The target was a Sel1 repeat family protein from an unclassified Sphingomonas, possibly a single domain of it: MHSGDEGLRWLDLGIRYSSGTDDTRIDLVEAHKWFNLAAMSGLDTAQEWRSEIATDMTARQIAQAQKAARAFVAMGARVN

The starting binder was a nanobody of 118 residues: EVQLVESGGGLVQPGGSLRLSCAASGYTFSISLVGWYRQAPGKGREFVAAISRRGITSYADSVKGRFTISRDNSKNTVYLQMNSLRAEDTAVYYCAARLSGPDGERYWGQGTQVTVSS

Predicted complex (target, then binder):
Amino acid sequence: MHSGDEGLRWLDLGIRYSSGTDDTRIDLVEAHKWFNLAAMSGLDTAQEWRSEIATDMTARQIAQAQKAARAFVAMGARVN
Amino acid sequence: EVQLVESGGGLVQPGGSLRLSCAASGYTFSISLVGWYRQAPGKGREFVAAISRRGITSYADSVKGRFTISRDNSKNTVYLQMNSLRAEDTAVYYCAARLSGPDGERYWGQGTQVTVSS
Repeated sequence: MHSGDEGLRWLDLGIRYSSGTDDTRIDLVEAHKWFNLAAMSGLDTAQEWRSEIATDMTARQIAQAQKAARAFVAMGARVN
Repeated sequence: EVQLVESGGGLVQPGGSLRLSCAASGYTFSISLVGWYRQAPGKGREFVAAISRRGITSYADSVKGRFTISRDNSKNTVYLQMNSLRAEDTAVYYCAARLSGPDGERYWGQGTQVTVSS
């Protein structure tokens, strides 16, 4: 609902960080964070992508991404 | 240890279609994601589409609804079906494979030229 457009933008960010571009290095921690946020908005595809990239991540990386996603949500609640 | 060869490029009129292929060889079991990228003259290489090991897909906004990425695991080949082609789709198209593991290692093909012109 209120996260619909944001969720799609977050999904796109996750894809960019998981695939990389000339301007963006692959960064699975960032990718996982953005997929987490997109999944929280109700996008099942984001949950599937999160699951996929997690198999390529260490436990420490996953914990870092989860922490960053929680921090982002907390910051968004303040800045809205 | 992973080699990628693109094919299927060519000259096509606006509104036309092409199908690109990315054939992978070597240690292909380690590939976790294959993506298509494109580079127009004087521009950076931009993301077009990607498909994961399990078949999960994603697309750049500029190609959604017109391009379809798919794969045939029995042939270790990923395809990009490009429909409703436009002049702005003109570019060298590259496939890239991201290997499994936390380092995010990526290998590129040599590219195939797509030209959309009347």

Residues are numbered sequentially along each chain, with no antibody numbering scheme. All structures and binding outcomes described here were predicted by computation, and none was measured.

The site combined helical surface with adjoining loops. In the starting model, binder CDR2 lay against target I15, E48, W49 and E52, and binder L33 of CDR1 also touched target W49. Framework residues Y37 and R45 of the binder met the target stretch from S19 to D22. CDR3 reached target I26 and T58, while binder S32, R98 and G101 converged on target D56.

The first design combined I56->M in CDR2 with R98->F in CDR3, and was expected to fall far short of the starting nanobody in binding. Binder I56 had rested against target E48, W49 and E52. Binder R98 had formed a salt bridge with target D56, hydrogen bonded to the backbone of target S18 and leaned on target I26. The variant could not be placed with confidence. Phenylalanine can make neither polar interaction, a plausible cause, although the two substitutions were not separated.

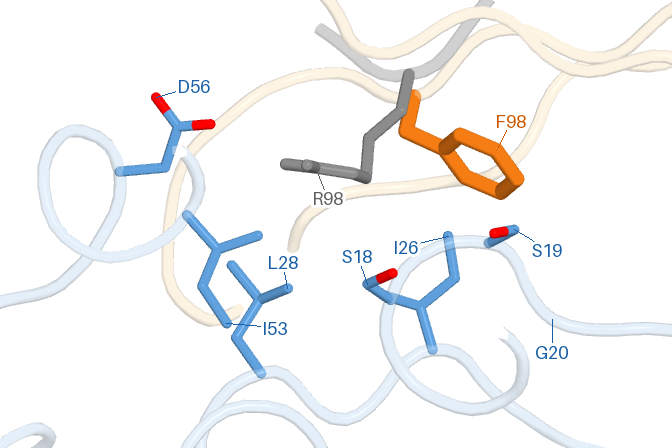
Binder R98->F is shown with the old side chain in gray, the new one in orange, and target residues including S18, I26 and D56 in blue. These views use one predicted model apiece and draw its polar contacts as dashes; the description keeps to bonds found in a majority of the models.

When S58->K and G101->F were introduced into the starting nanobody, predicted binding declined sharply. Binder S58 had touched target I15 and W49, and the backbone of binder G101 had hydrogen bonded to target D56. No reliable complex emerged afterward. A charge beside hydrophobic surface or the loss of a flexible glycine could each have been responsible. The starting sequence remained the incumbent, the best design so far.

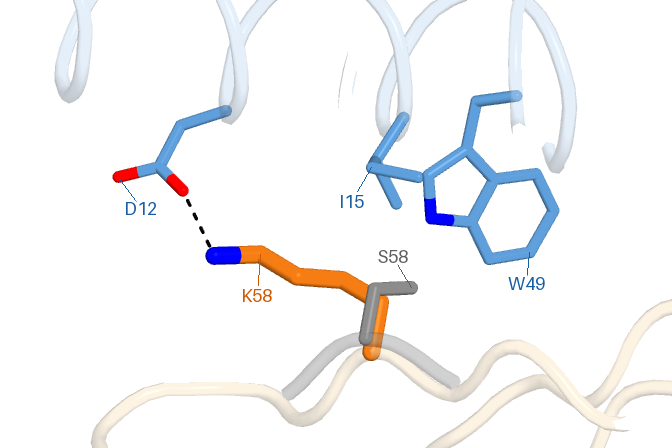
Binder S58->K is shown near target D12, I15 and W49.

The CDR3 pair G104->V and R106->Q registered as a predicted gain in affinity. Binder G104 had only grazed target I26, whereas valine packed against both I26 and L28. Binder Q106 kept the arginine's hydrogen bond to the backbone of target S19 and its contact with target I26, but let go of target G20. Elsewhere, binder L33 gained contact with target S19, and binder Y37 lost its hydrogen bond to target G20. Covering two aliphatic side chains with valine may have outweighed those losses, but the credit belonged to the pair, and both were carried forward.

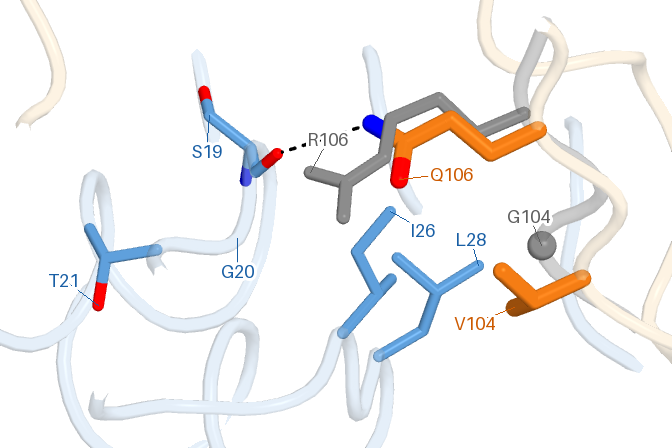
Binder G104->V and R106->Q are shown with target S19, G20, I26 and L28.

Given L33->R in CDR1, the next design was expected to bind far more weakly than the new incumbent. Binder L33 had sat against target S19 and W49, and with arginine there the nanobody had no dependable placement. The likely difficulty was fitting a long, charged side chain into a space suited to a compact hydrocarbon.

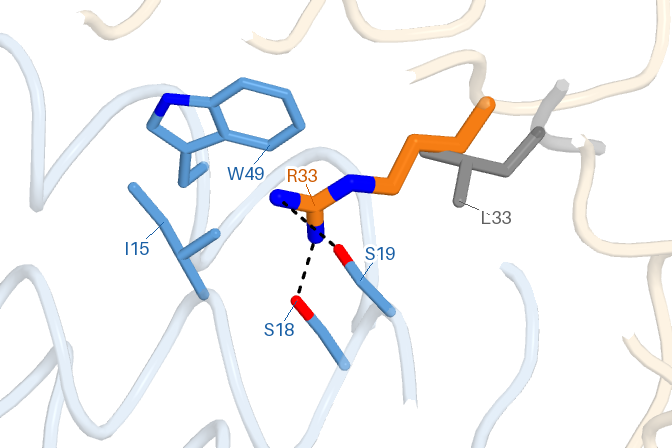
Binder L33->R is shown among target I15, S18, S19 and W49.

With S32->N and G101->Y added to the incumbent, modelled binding dropped steeply. Both original residues had hydrogen bonded to target D56, the glycine through its backbone. The variant's position on the target was too uncertain to assign new contacts. Enlarging two partners of the same aspartate may have disturbed their arrangement, though neither substitution could be blamed alone.

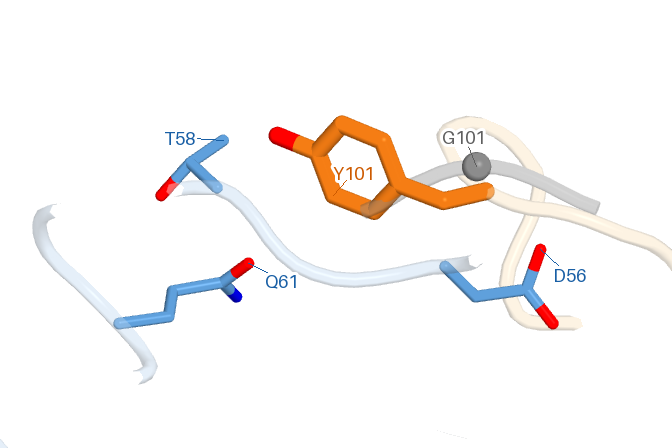
Binder G101->Y is shown beside target D56, T58 and Q61.

For A50->D in CDR2, the prediction was a large loss of affinity. Binder A50 had scarcely reached target S19, and aspartate made a hydrogen bond to it. However, binder L33 lost its contact with that serine, and binder R45 lost its backbone hydrogen bond to target D22. A carboxylate is costly to remove from water, and the new bond probably repaid neither that cost nor the disturbance to other contacts.

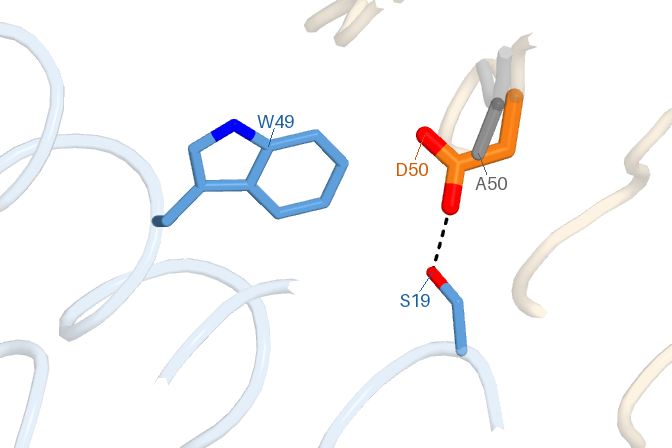
Binder A50->D is shown with target S19 and W49.

The design carrying L33->F and G101->T was expected to trail the incumbent by a wide margin. Binder F33 kept the contacts with target S19 and W49 and added S18, but binder T101 made no lasting contact, so the bond from that position to target D56 was gone. Binder R45 and R54 also lost backbone hydrogen bonds to target D22 and E52, respectively, and binder S58 left target I15. Such scattered losses suggested that the whole nanobody sat differently.

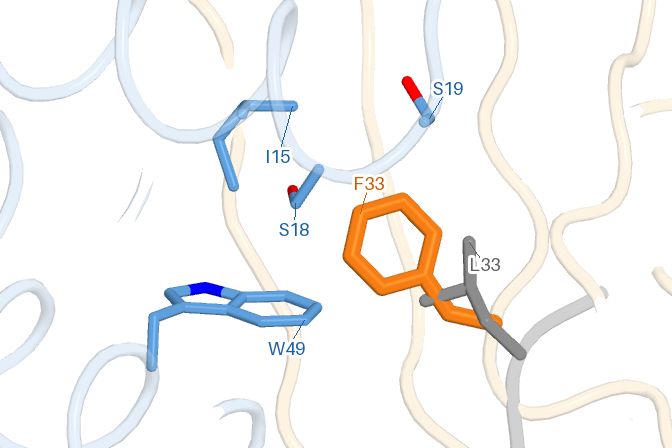
Binder L33->F is shown with target I15, S18, S19 and W49.

When T57->K and S58->E were introduced into CDR2, predicted binding declined. Binder position 57 only brushed target W49 before and after, and binder E58 touched target I15 and W49 as serine had. Farther away, binder F47 lost contact with target S19. The local contacts explained little, although glutamate was plausibly a poor neighbor for two largely nonpolar side chains.

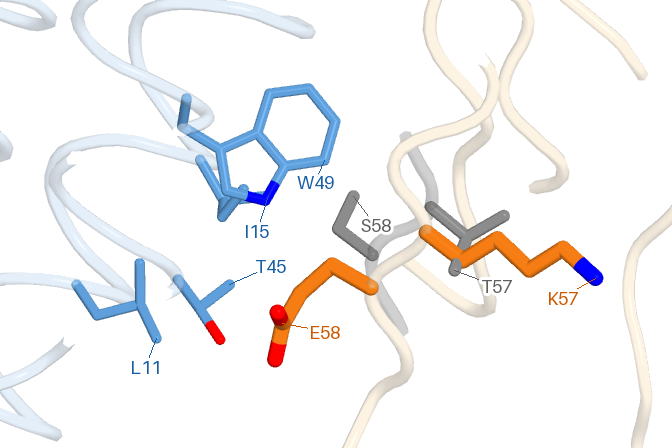
Binder T57->K and S58->E are shown near target L11, I15, T45 and W49.

The single substitution I56->T came out as a predicted loss of affinity. Isoleucine had spanned target E48, W49 and E52, while threonine reached only W49. Both residues branch at the beta carbon, but threonine is smaller and more polar, so it probably covered less of the tryptophan and the neighboring glutamate stems.

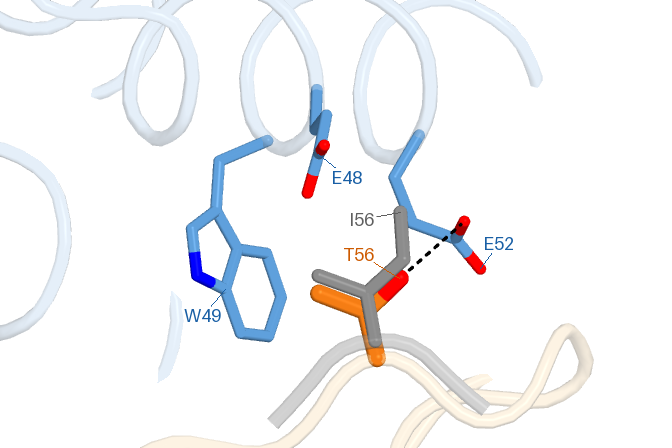
Binder I56->T is shown against target E48, W49 and E52.

Given L33->F alone, the design was expected to fall short of the incumbent. Phenylalanine touched target S19 and W49 just as leucine had, so the contacts did not explain the decline; a rigid ring may simply have fitted less well. The loss was smaller than when G101->T accompanied it on the same incumbent, which implied that replacing the glycine had carried its own cost.

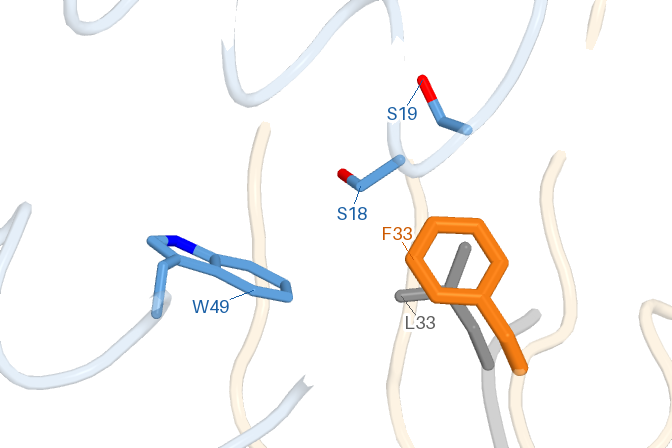
Binder L33->F is shown beside target S18, S19 and W49.

When I56->L was introduced, modelled binding improved. Leucine packed against target E48 and W49, without the isoleucine's contact with E52 in this comparison. Binder S52 also lost contact with target E52, binder R54 lost its salt bridge to that glutamate, and binder S58 moved off target W49. These losses did not account for a gain. Leucine branches farther from the backbone and may have fitted the tryptophan more comfortably. L56 was carried forward.

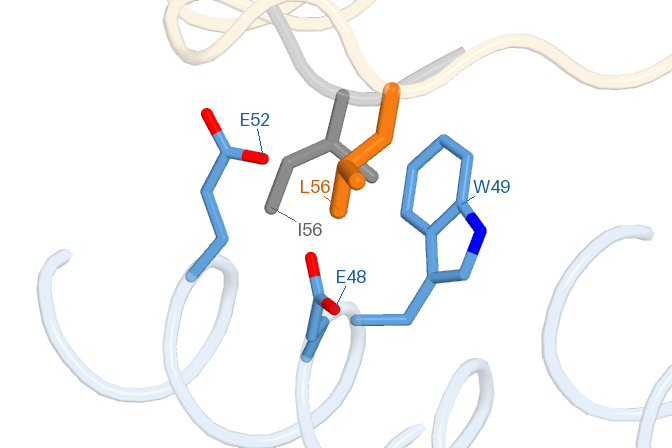
Binder I56->L is shown with target E48, W49 and E52.

For F29->S in CDR1, the prediction was essentially no change in affinity. Neither side chain made a steady contact with the target, which was consistent with that result. Binder R98 picked up a contact with target L28, but the incumbent stayed as it was.

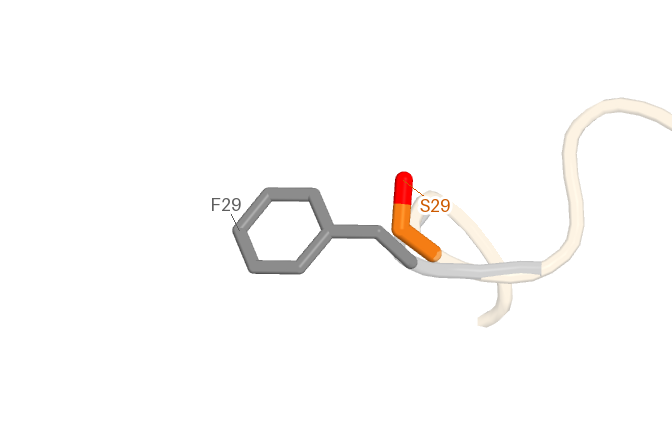
Binder F29->S is shown with no target residue close enough to draw.

With T57->I and S58->Y, the design was expected to surpass the incumbent. Binder position 57 still only skimmed target W49. Binder S58 had touched target I15 alone, whereas tyrosine lay against target L11 and I15 and hydrogen bonded to target D12. Binder R98 and Q106 also gained packing against target L28 and I26, respectively. A ring with a hydroxyl tip suits a hydrophobic patch bordered by an acid, so tyrosine was the likelier contributor, though it was not tested alone. Both substitutions entered the incumbent.

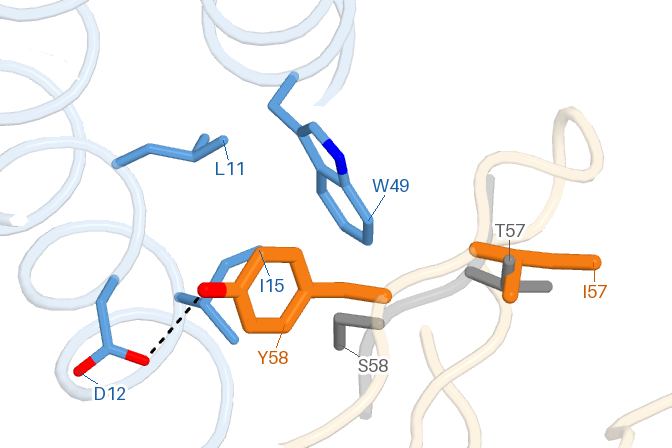
Binder T57->I and S58->Y are shown with target L11, D12, I15 and W49.

When G101->Y and Q106->T were made in that incumbent, predicted binding fell a long way. Binder Y101 kept the backbone hydrogen bond to target D56 and added packing against target D56 and T58. The shorter binder T106 lost the hydrogen bond to target S19 and hardly reached target I26. Binder Y37 and F47 lost packing against target S19, and binder R98 against target L28, although binder Y58 gained some against target D12. The new contacts apparently could not offset a looser hold around target S19.

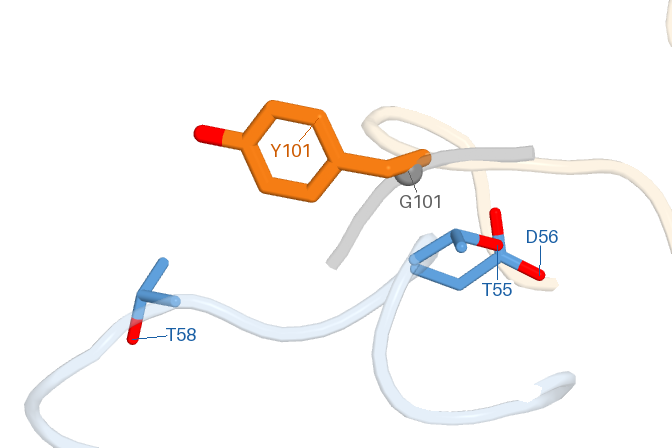
Binder G101->Y is shown near target T55, D56 and T58.

F29->S, made this time in the updated incumbent, again registered as neutral for predicted affinity. The position had no persistent target contact with either residue. Binder Y58 gained packing against target D12, while binder L56 lost a contact with target E52 that was present in this incumbent's model. The substitution was not kept.

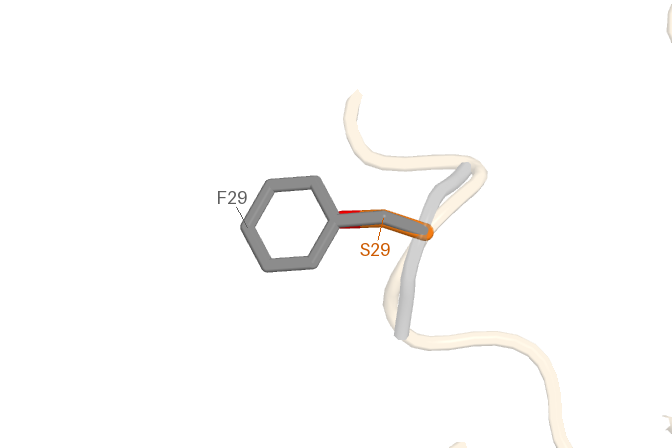
Binder F29->S is shown without any nearby target residue.

Given Y58->M and Q106->W, the design was expected to bind much less well than the incumbent. Binder Y58 had engaged target L11, D12 and I15, and binder Q106 had engaged target S19 and I26. No convincing bound arrangement was found for the variant. Methionine lacks the hydroxyl that bonded to target D12, and tryptophan may have been too bulky beside target S19, but their effects could not be told apart.

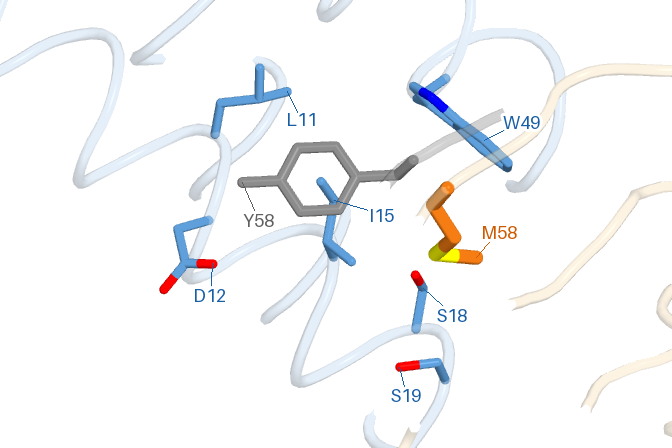
Binder Y58->M is shown with target residues including L11, D12 and I15.

When L56->F was introduced, computed binding declined. Phenylalanine touched target E48, W49 and E52, as leucine did in the incumbent. Binder S52 regained packing and binder R54 its salt bridge with target E52, and binder Y58 reached target W49. The added contacts did not explain the result. Together with the threonine and isoleucine designs, it suggested that this position preferred a medium aliphatic side chain of a particular shape.

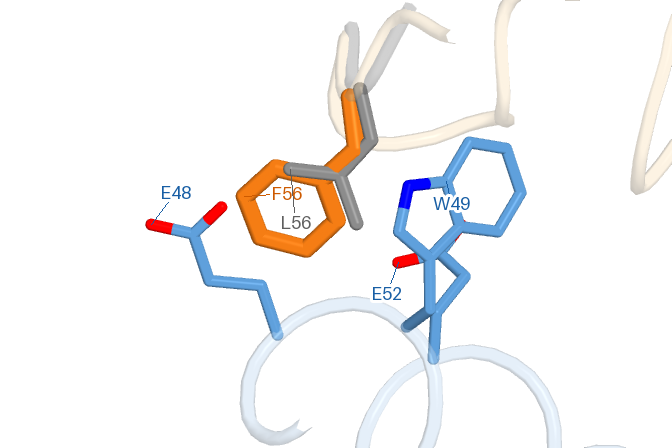
Binder L56->F is shown against target E48, W49 and E52.

The best design overall carried I56->L, T57->I, S58->Y, G104->V and R106->Q. It was predicted to bind far better than the starting nanobody, with a confidently modelled interface.

Its sequence was: EVQLVESGGGLVQPGGSLRLSCAASGYTFSISLVGWYRQAPGKGREFVAAISRRGLIYYADSVKGRFTISRDNSKNTVYLQMNSLRAEDTAVYYCAARLSGPDVEQYWGQGTQVTVSS

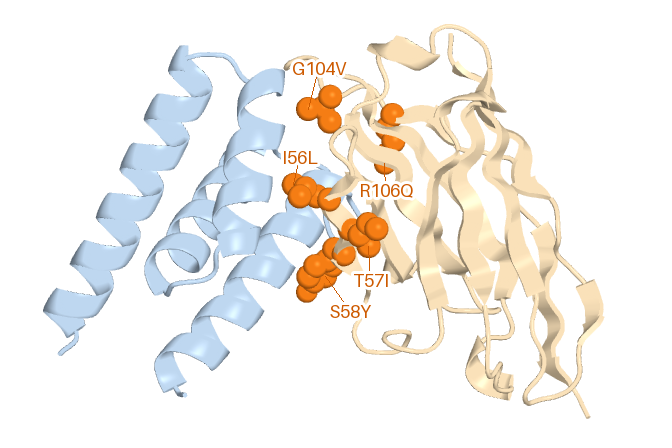
The final complex is shown with the target in pale blue, the binder in pale orange, and side chains that differ from the start as orange spheres.

On this target, the predictions favored well-fitted hydrophobic side chains on three patches. Around target W49, they preferred leucine at binder positions 33 and 56. At target L11 and I15, they favored binder Y58, introduced with I57, whose hydroxyl could reach target D12. At target I26 and L28, they favored the small hydrophobic V104, introduced with Q106. The best model also retained a polar network: binder S32, R98 and the backbone of G101 held target D56, binder Y37, R98 and Q106 bonded to the target backbone at S18 and S19, binder R45 met target D22, and binder residues 52 to 54 bonded to target E52.

The predictions disfavored arginine at binder position 33, aspartate at 50, phenylalanine at 33 or 56, and threonine at 56. Every design that replaced binder G101 or R98, put a charge at 58, or exchanged Q106 also fared worse, though each carried a second substitution. Binder position 29 tolerated serine without benefit. Extra contacts alone were a poor guide, and the predictions appeared to favor side chains that fitted their patch while leaving the hold on target S19 and D56 intact.